A nanobody against a Hyphomicrobiales nuclease

The target nuclease: MNWKPISAAFLSVLSAVVYTHDASAGSCTAVARGACVIDGDTITVNRERIRIANVDAPEISRPKCDAERRLGLVAKRRLAELLAAGEPVIKRGDPDSGRIKDRYGRTLATITVNGKDVGEALISEMLARPWGGKRRSWCE

The starting nanobody: EVQLVESGGGLVQAGGSLRLFCAASGFTVSSYSIAWLRQAPGKRREWVALILPDGEIIYADSVKDRFTISRDNAKNTVSLQMNSLKPEDTAIYFCARGGLDEGPLWGQGTQVTVSS

The two are predicted to dock like this:
Amino acid sequence: MNWKPISAAFLSVLSAVVYTHDASAGSCTAVARGACVIDGDTITVNRERIRIANVDAPEISRPKCDAERRLGLVAKRRLAELLAAGEPVIKRGDPDSGRIKDRYGRTLATITVNGKDVGEALISEMLARPWGGKRRSWCE
Amino acid sequence: EVQLVESGGGLVQAGGSLRLFCAASGFTVSSYSIAWLRQAPGKRREWVALILPDGEIIYADSVKDRFTISRDNAKNTVSLQMNSLKPEDTAIYFCARGGLDEGPLWGQGTQVTVSS
């Protein structure tokens, strides 16, 4: 018998493929409902870049200190969790200024999930600050 | 009634240790982000340490590896163990809980003085 059952050699060896998540702070985290989270105050939806108008989150791409980077990564992860908890409702426009776009071409918006504003949720967890027109340092 | 009360402050020699406590009433500490902040004379109030509801902890770079935040759910407290204290750590220390619309709920603060 010259049949070699090793061709049924189970590709179980490929089960050891370990996926590494995002290689850099600049990559986006895909979430259910089609949103992709870039950082604690920026998402994309169908190639539209959306800036969450009511918050200022710690920077992850160009942080001023390690604590800022770590807080920013937590804020990014938490935003992804909040967006995944239900169907996001995106209200375009900055409620304070009425502007629709910022100077970088991002859409200004507020976002709610299950009736809860995700920006206010991040602020209440001390992962972001209310946007007040200027950044405050996370690195004092 | 919802409140935070800090305790454990005092005078300590440089290189020494202190443990601060933040006692919560009217809410469960594990349901909210809890932070320690401090305010030195003539300076703005500055962030020190944060513990999230899921237990993740983040420190300011200036206190990392010297300070340890912890949460005791049975006592409904958050504590800050401060080791290798320096004169620069002299400040009023506050605990804070995240709030939704009015900003964080603050305690009254406890004084820490580190003498050289």

The site combines nonpolar target residues, including A67, L71, V74 and M126, with charged ones such as D66, R77, E125 and R136. At the start, the binder's A35 and L50 lie against target M126, its W47 and I58 cover L71, and its S33 and D61 hydrogen-bond to the target backbone. Numbering is sequential along each chain and follows no antibody scheme. All structures and outcomes here come from prediction, and none from an assay.

Round one makes two replacements in the binder's CDR3, G98N and L100F. G98 only grazes target S124 and M126, while L100 rests on E120. According to the structural model, the pair increases binding, and this design becomes the incumbent, the best so far and the base for further changes. N98 stays marginal, but F100 settles against target L71, M126 and W138, and binder D101 and E102 gain salt bridges to R129 and R136, respectively. An aromatic ring plausibly suits that nonpolar patch, though N98 may contribute by shaping the loop.

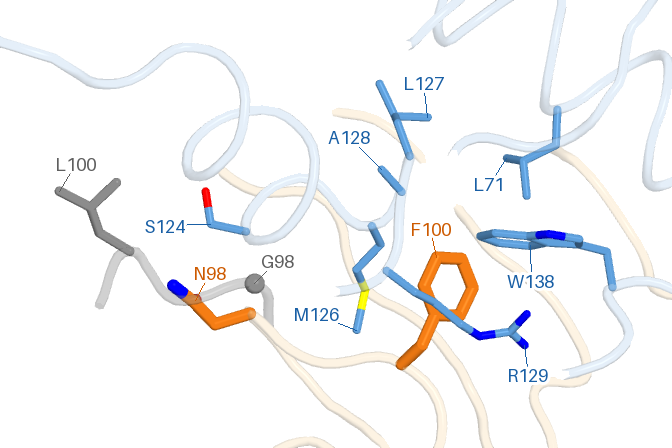
G98N and L100F, with old side chains gray, new ones orange, and target residues including L71, M126 and W138 blue. Dashes in these pictures mark polar contacts in a single prediction; a bond that most other predictions lack is treated as absent in the text.

Round two tries D101L and E102A. D101 pairs with target R129 and R136, and E102 with R136. Carrying both replacements, the modelled complex appears far less stable than the incumbent. Neither new side chain finds a lasting partner and the binder shifts, probably because nonpolar groups cannot answer the arginines' charge.

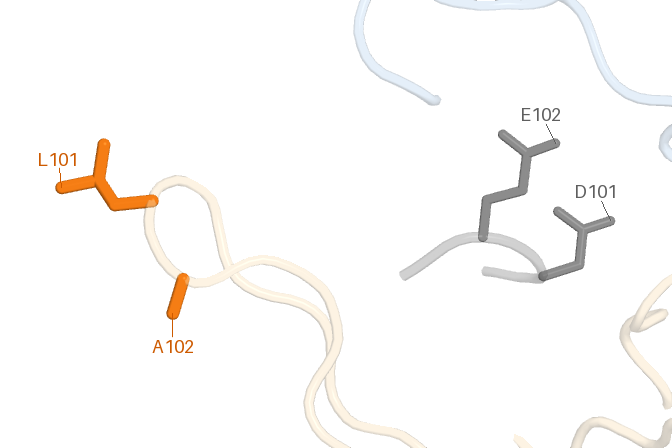
D101L and E102A, with no target residue near enough to draw.

In round three, A35R alters a contact with target M126, and I58L one with L71 and V74. Their predicted effect on binding is strongly negative. The binder cannot be placed reliably, so there are no new contacts to read. A long, charged arginine beside M126 is my first suspect, but I58L is not cleared.

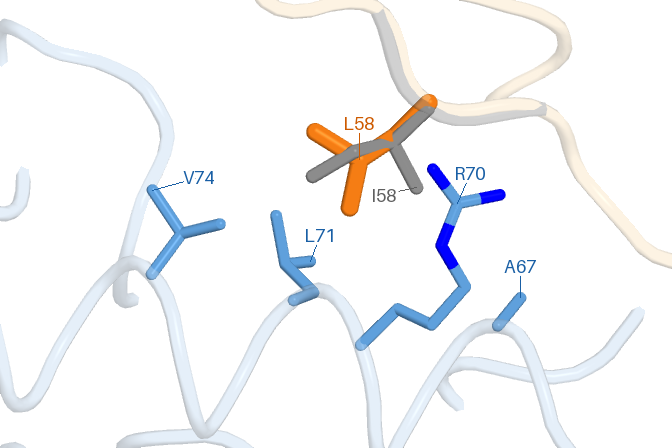
I58L overlaid beside target A67, R70, L71 and V74.

Round four brings L50M and A96W. L50 leans on target M126, which A96 only brushes. According to the structural model, the pair greatly decreases binding. No dependable pose emerges; perhaps there is too little room around M126 for tryptophan.

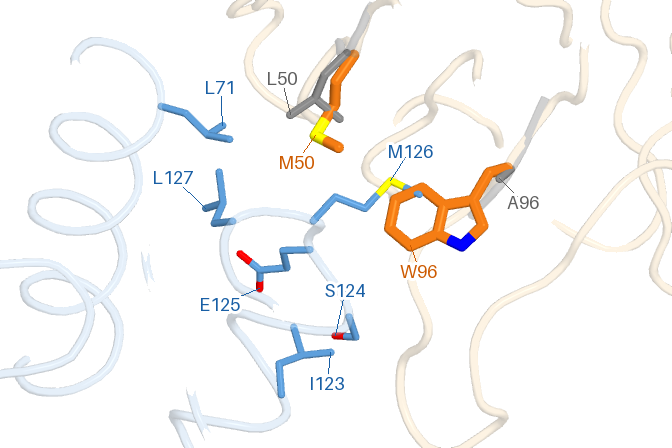
L50M and A96W overlaid beside target L71 and I123 through L127.

Round five combines G99N, at a glancing contact with target M126, and D101N, at the bridges to R129 and R136. With these, the predicted complex appears much less stable than the incumbent, and its geometry is uncertain. Asparagine keeps aspartate's size without its charge, which could explain the loss, as could giving up a flexible glycine.

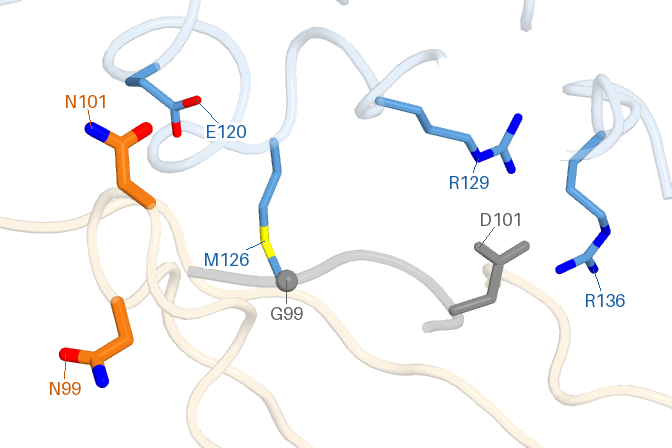
G99N and D101N overlaid beside target E120, M126, R129 and R136.

Round six makes S33T, E56Y and F100Y. S33 hydrogen-bonds to the backbone of target E125 and touches M126, E56 pairs with R77, and F100 occupies the nonpolar patch. The computed effect on binding is strongly negative, with no trustworthy pose. A lost charge, a hydroxyl in the patch or crowding by threonine might each be responsible.

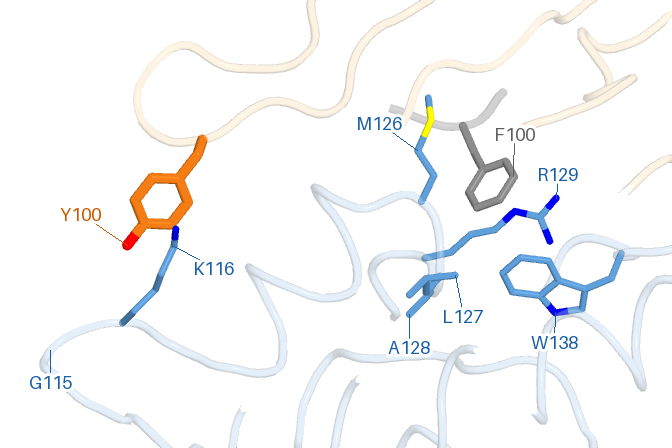
F100Y overlaid beside target residues including M126, R129 and W138.

Round seven tests N98L and F100G. N98 skims target I123, S124 and M126, while F100 contacts L71, M126 and W138. According to the structural model, binding falls sharply. The binder moves, L98 meets target E125, G100 just reaches R78, and binder S33 loses its hold on E125 and M126. Removing the ring likely removes an anchor.

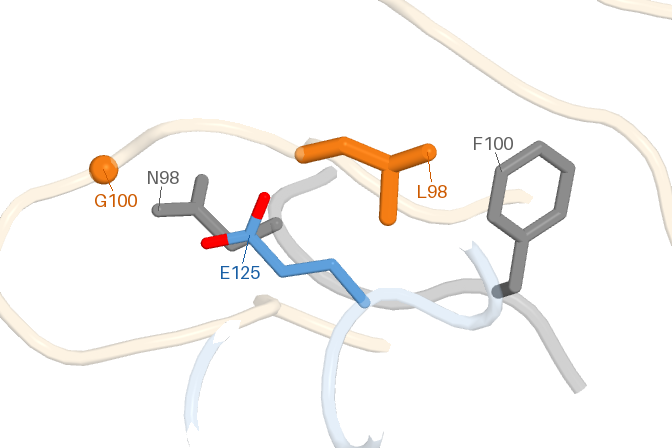
N98L and F100G with target E125.

Round eight pairs F100S with D101N, changing the residues that face the target's nonpolar patch and its R129 and R136. Carrying them, the modelled complex appears far less stable than the incumbent. It has no well-defined arrangement, plausibly because the loop gives up packing and charge together.

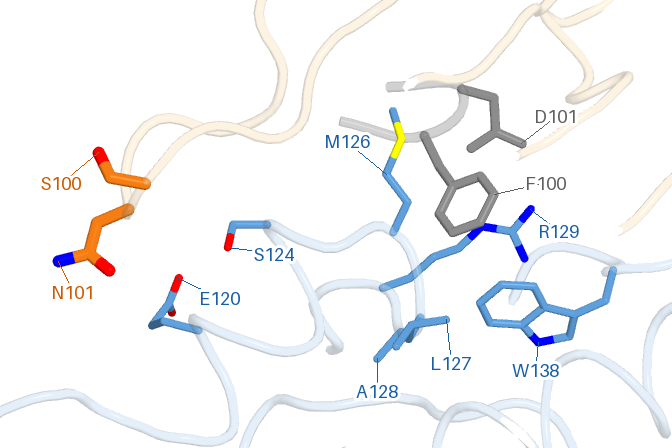
F100S and D101N overlaid beside target residues including M126, R129 and W138.

Round nine takes S33T, at the hydrogen bond to target E125, with D101L, at the two arginines. The expected effect on binding is strongly negative. In a shifted pose, L101 lies against target L82, V113 and K116, T33 holds nothing steadily, and binder A35 and L50 leave M126. The new packing apparently cannot repay what is lost.

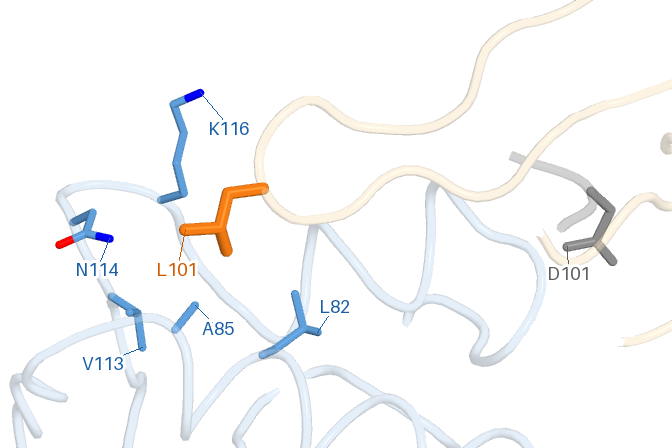
D101L with target residues including L82, V113 and K116.

Round ten introduces D54G, G99L and D101G. D54 pairs with target R77, G99 grazes M126, and D101 bridges R129 and R136. According to the structural model, the three greatly decrease binding. L99 does pack against M126, but neither glycine keeps a contact and binder E102 loses R136, so the missing salt bridges probably outweigh the gain.

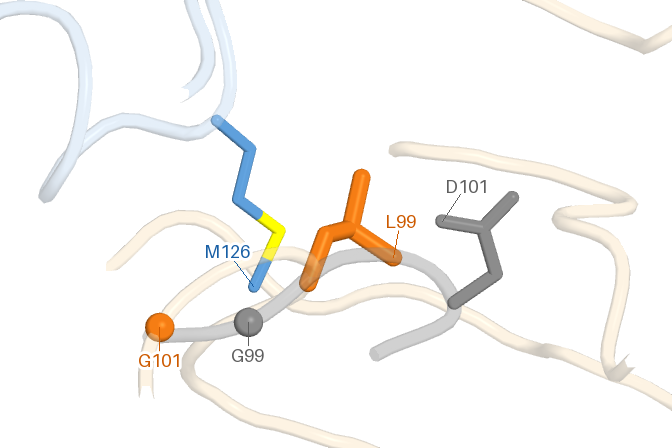
G99L and D101G with target M126.

Round eleven makes S33G, E56D and G99L, where the old residues respectively meet target E125 and M126, pair with R77, and brush M126. With these, the computed complex appears much less stable than the incumbent. G33 forms a backbone hydrogen bond with target S124, D56 keeps R77, and L99 reaches M126 and W138, but the pose changes and binder F100 loses M126. Leucine may be competing with the ring for the same surface.

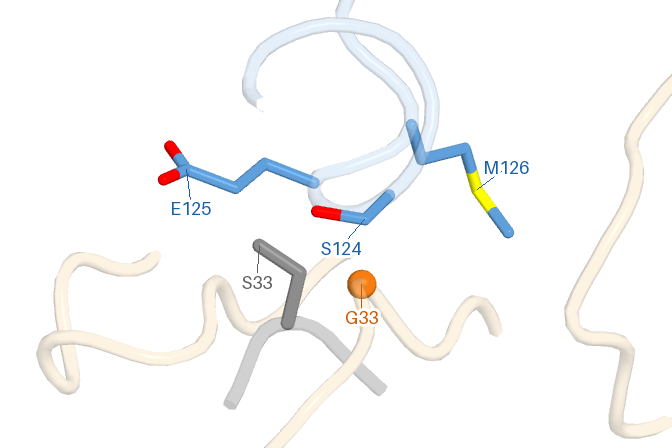
S33G with target S124, E125 and M126.

Round twelve tries L52F and G99S. L52 lightly touches target V74 and L127, as G99 does M126. The predicted effect on binding is strongly negative. No reliable pose results, and those faint original contacts do not explain why.

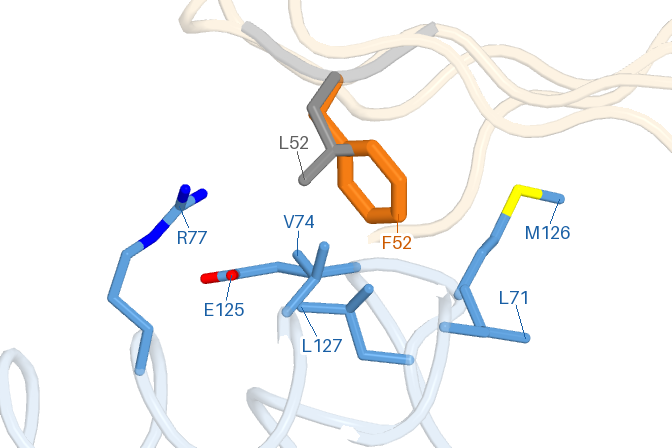
L52F overlaid beside target residues including V74, R77 and L127.

Round thirteen revisits the same light contacts with L52V and G99H. According to the structural model, binding drops steeply, and the placement is again uncertain. Both rounds remove G99, so the loop may need glycine's flexibility, although position 52 could also be particular about shape.

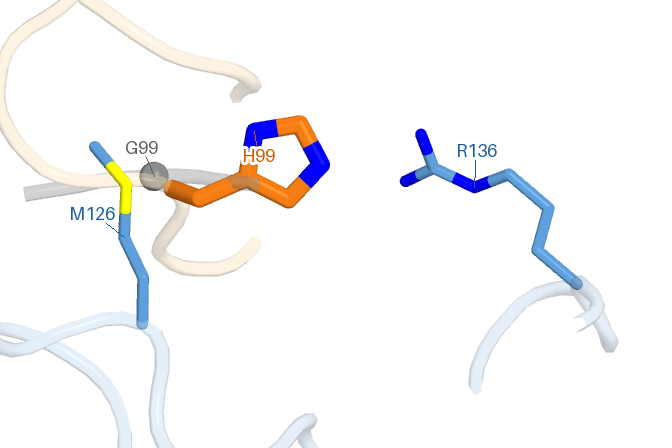
G99H with target M126 and R136.

Round fourteen combines Y59N and G99M, whose original residues just reach target A67 and M126, respectively. Carrying them, the modelled complex appears less stable than the incumbent. N59 grazes target A67 and R70, and M99 presses on M126, while binder F100 loses M126, D101 loses R129 and K64 loses D66. This again suggests that bulk at 99 displaces its neighbours.

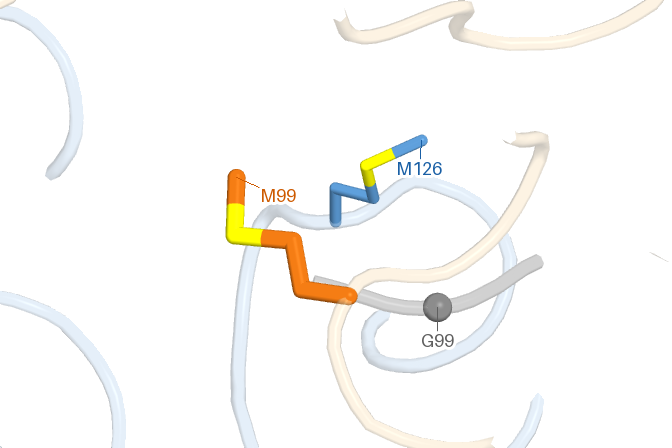
G99M with target M126.

Round fifteen makes S31K, P53L and I57T. S31 and P53 have no persistent target contact, and the backbone of I57 hydrogen-bonds to target R70. The predicted effect on binding is positive, and this becomes the incumbent. L53 now rests on target E125, K31 remains free, T57 only brushes R70, and binder I58 loses V74. The added packing may help, but with contacts also lost, no single replacement can take the credit.

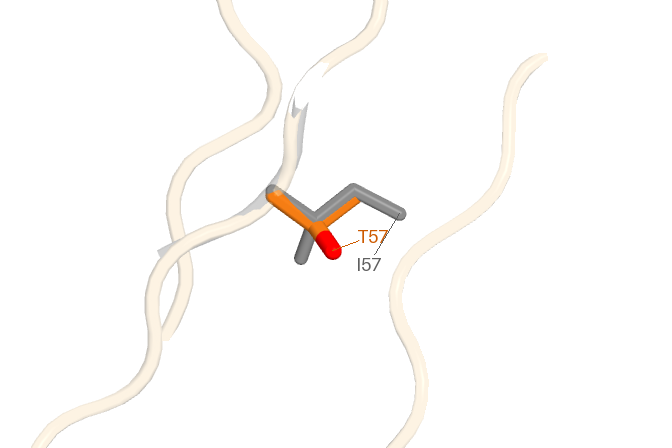
I57T, with no target residue near enough to draw.

Round sixteen tests A35L, at the contact with target M126, and D101E, at the bridges to R129 and R136. According to the structural model, the pair greatly decreases binding and leaves no convincing pose. Charge is preserved, so size is the likelier problem: leucine may crowd M126, or glutamate may overreach the arginines.

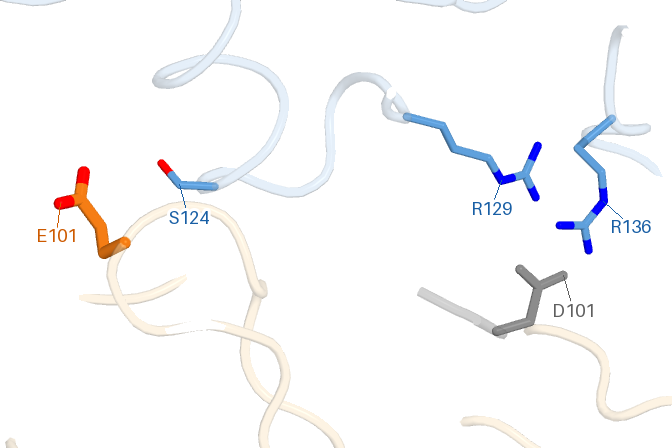
D101E overlaid beside target S124, R129 and R136.

The best design is that of round fifteen, carrying S31K, P53L, I57T, G98N and L100F. It is predicted to bind far better than the start, with moderate confidence in the modelled interface.

Its sequence: EVQLVESGGGLVQAGGSLRLFCAASGFTVSKYSIAWLRQAPGKRREWVALILLDGETIYADSVKDRFTISRDNAKNTVSLQMNSLKPEDTAIYFCARNGFDEGPLWGQGTQVTVSS

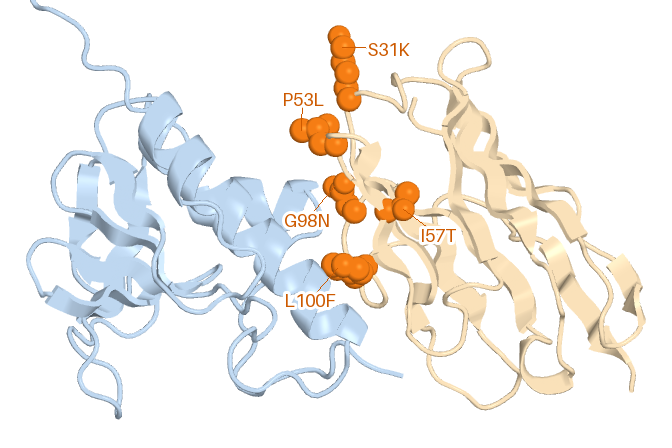
The final complex, with the target pale blue, the binder pale orange, and side chains that differ from the start as orange spheres.

The predictions favor a binder that fits closely around target M126, with a small A35, an aliphatic L50, and an F100 ring that also reaches L71 and W138. Binder W47, L52, L53 and I58 extend the packing. Around this core they favor acids facing the target's arginines: D54 and E56 at R77, D101 at R129 and R136, and E102 at R136. Short polar side chains at binder S33 and D61 supply hydrogen bonds to the target backbone.

Because the replacements always come in groups, the cautions for individual positions are inferences. The predictions disfavor exchanging the binder's S33, F100 or D101, even for close relatives, enlarging A35, and putting a side chain on G99, where extra contact with target M126 repeatedly comes with the loss of neighbouring interactions.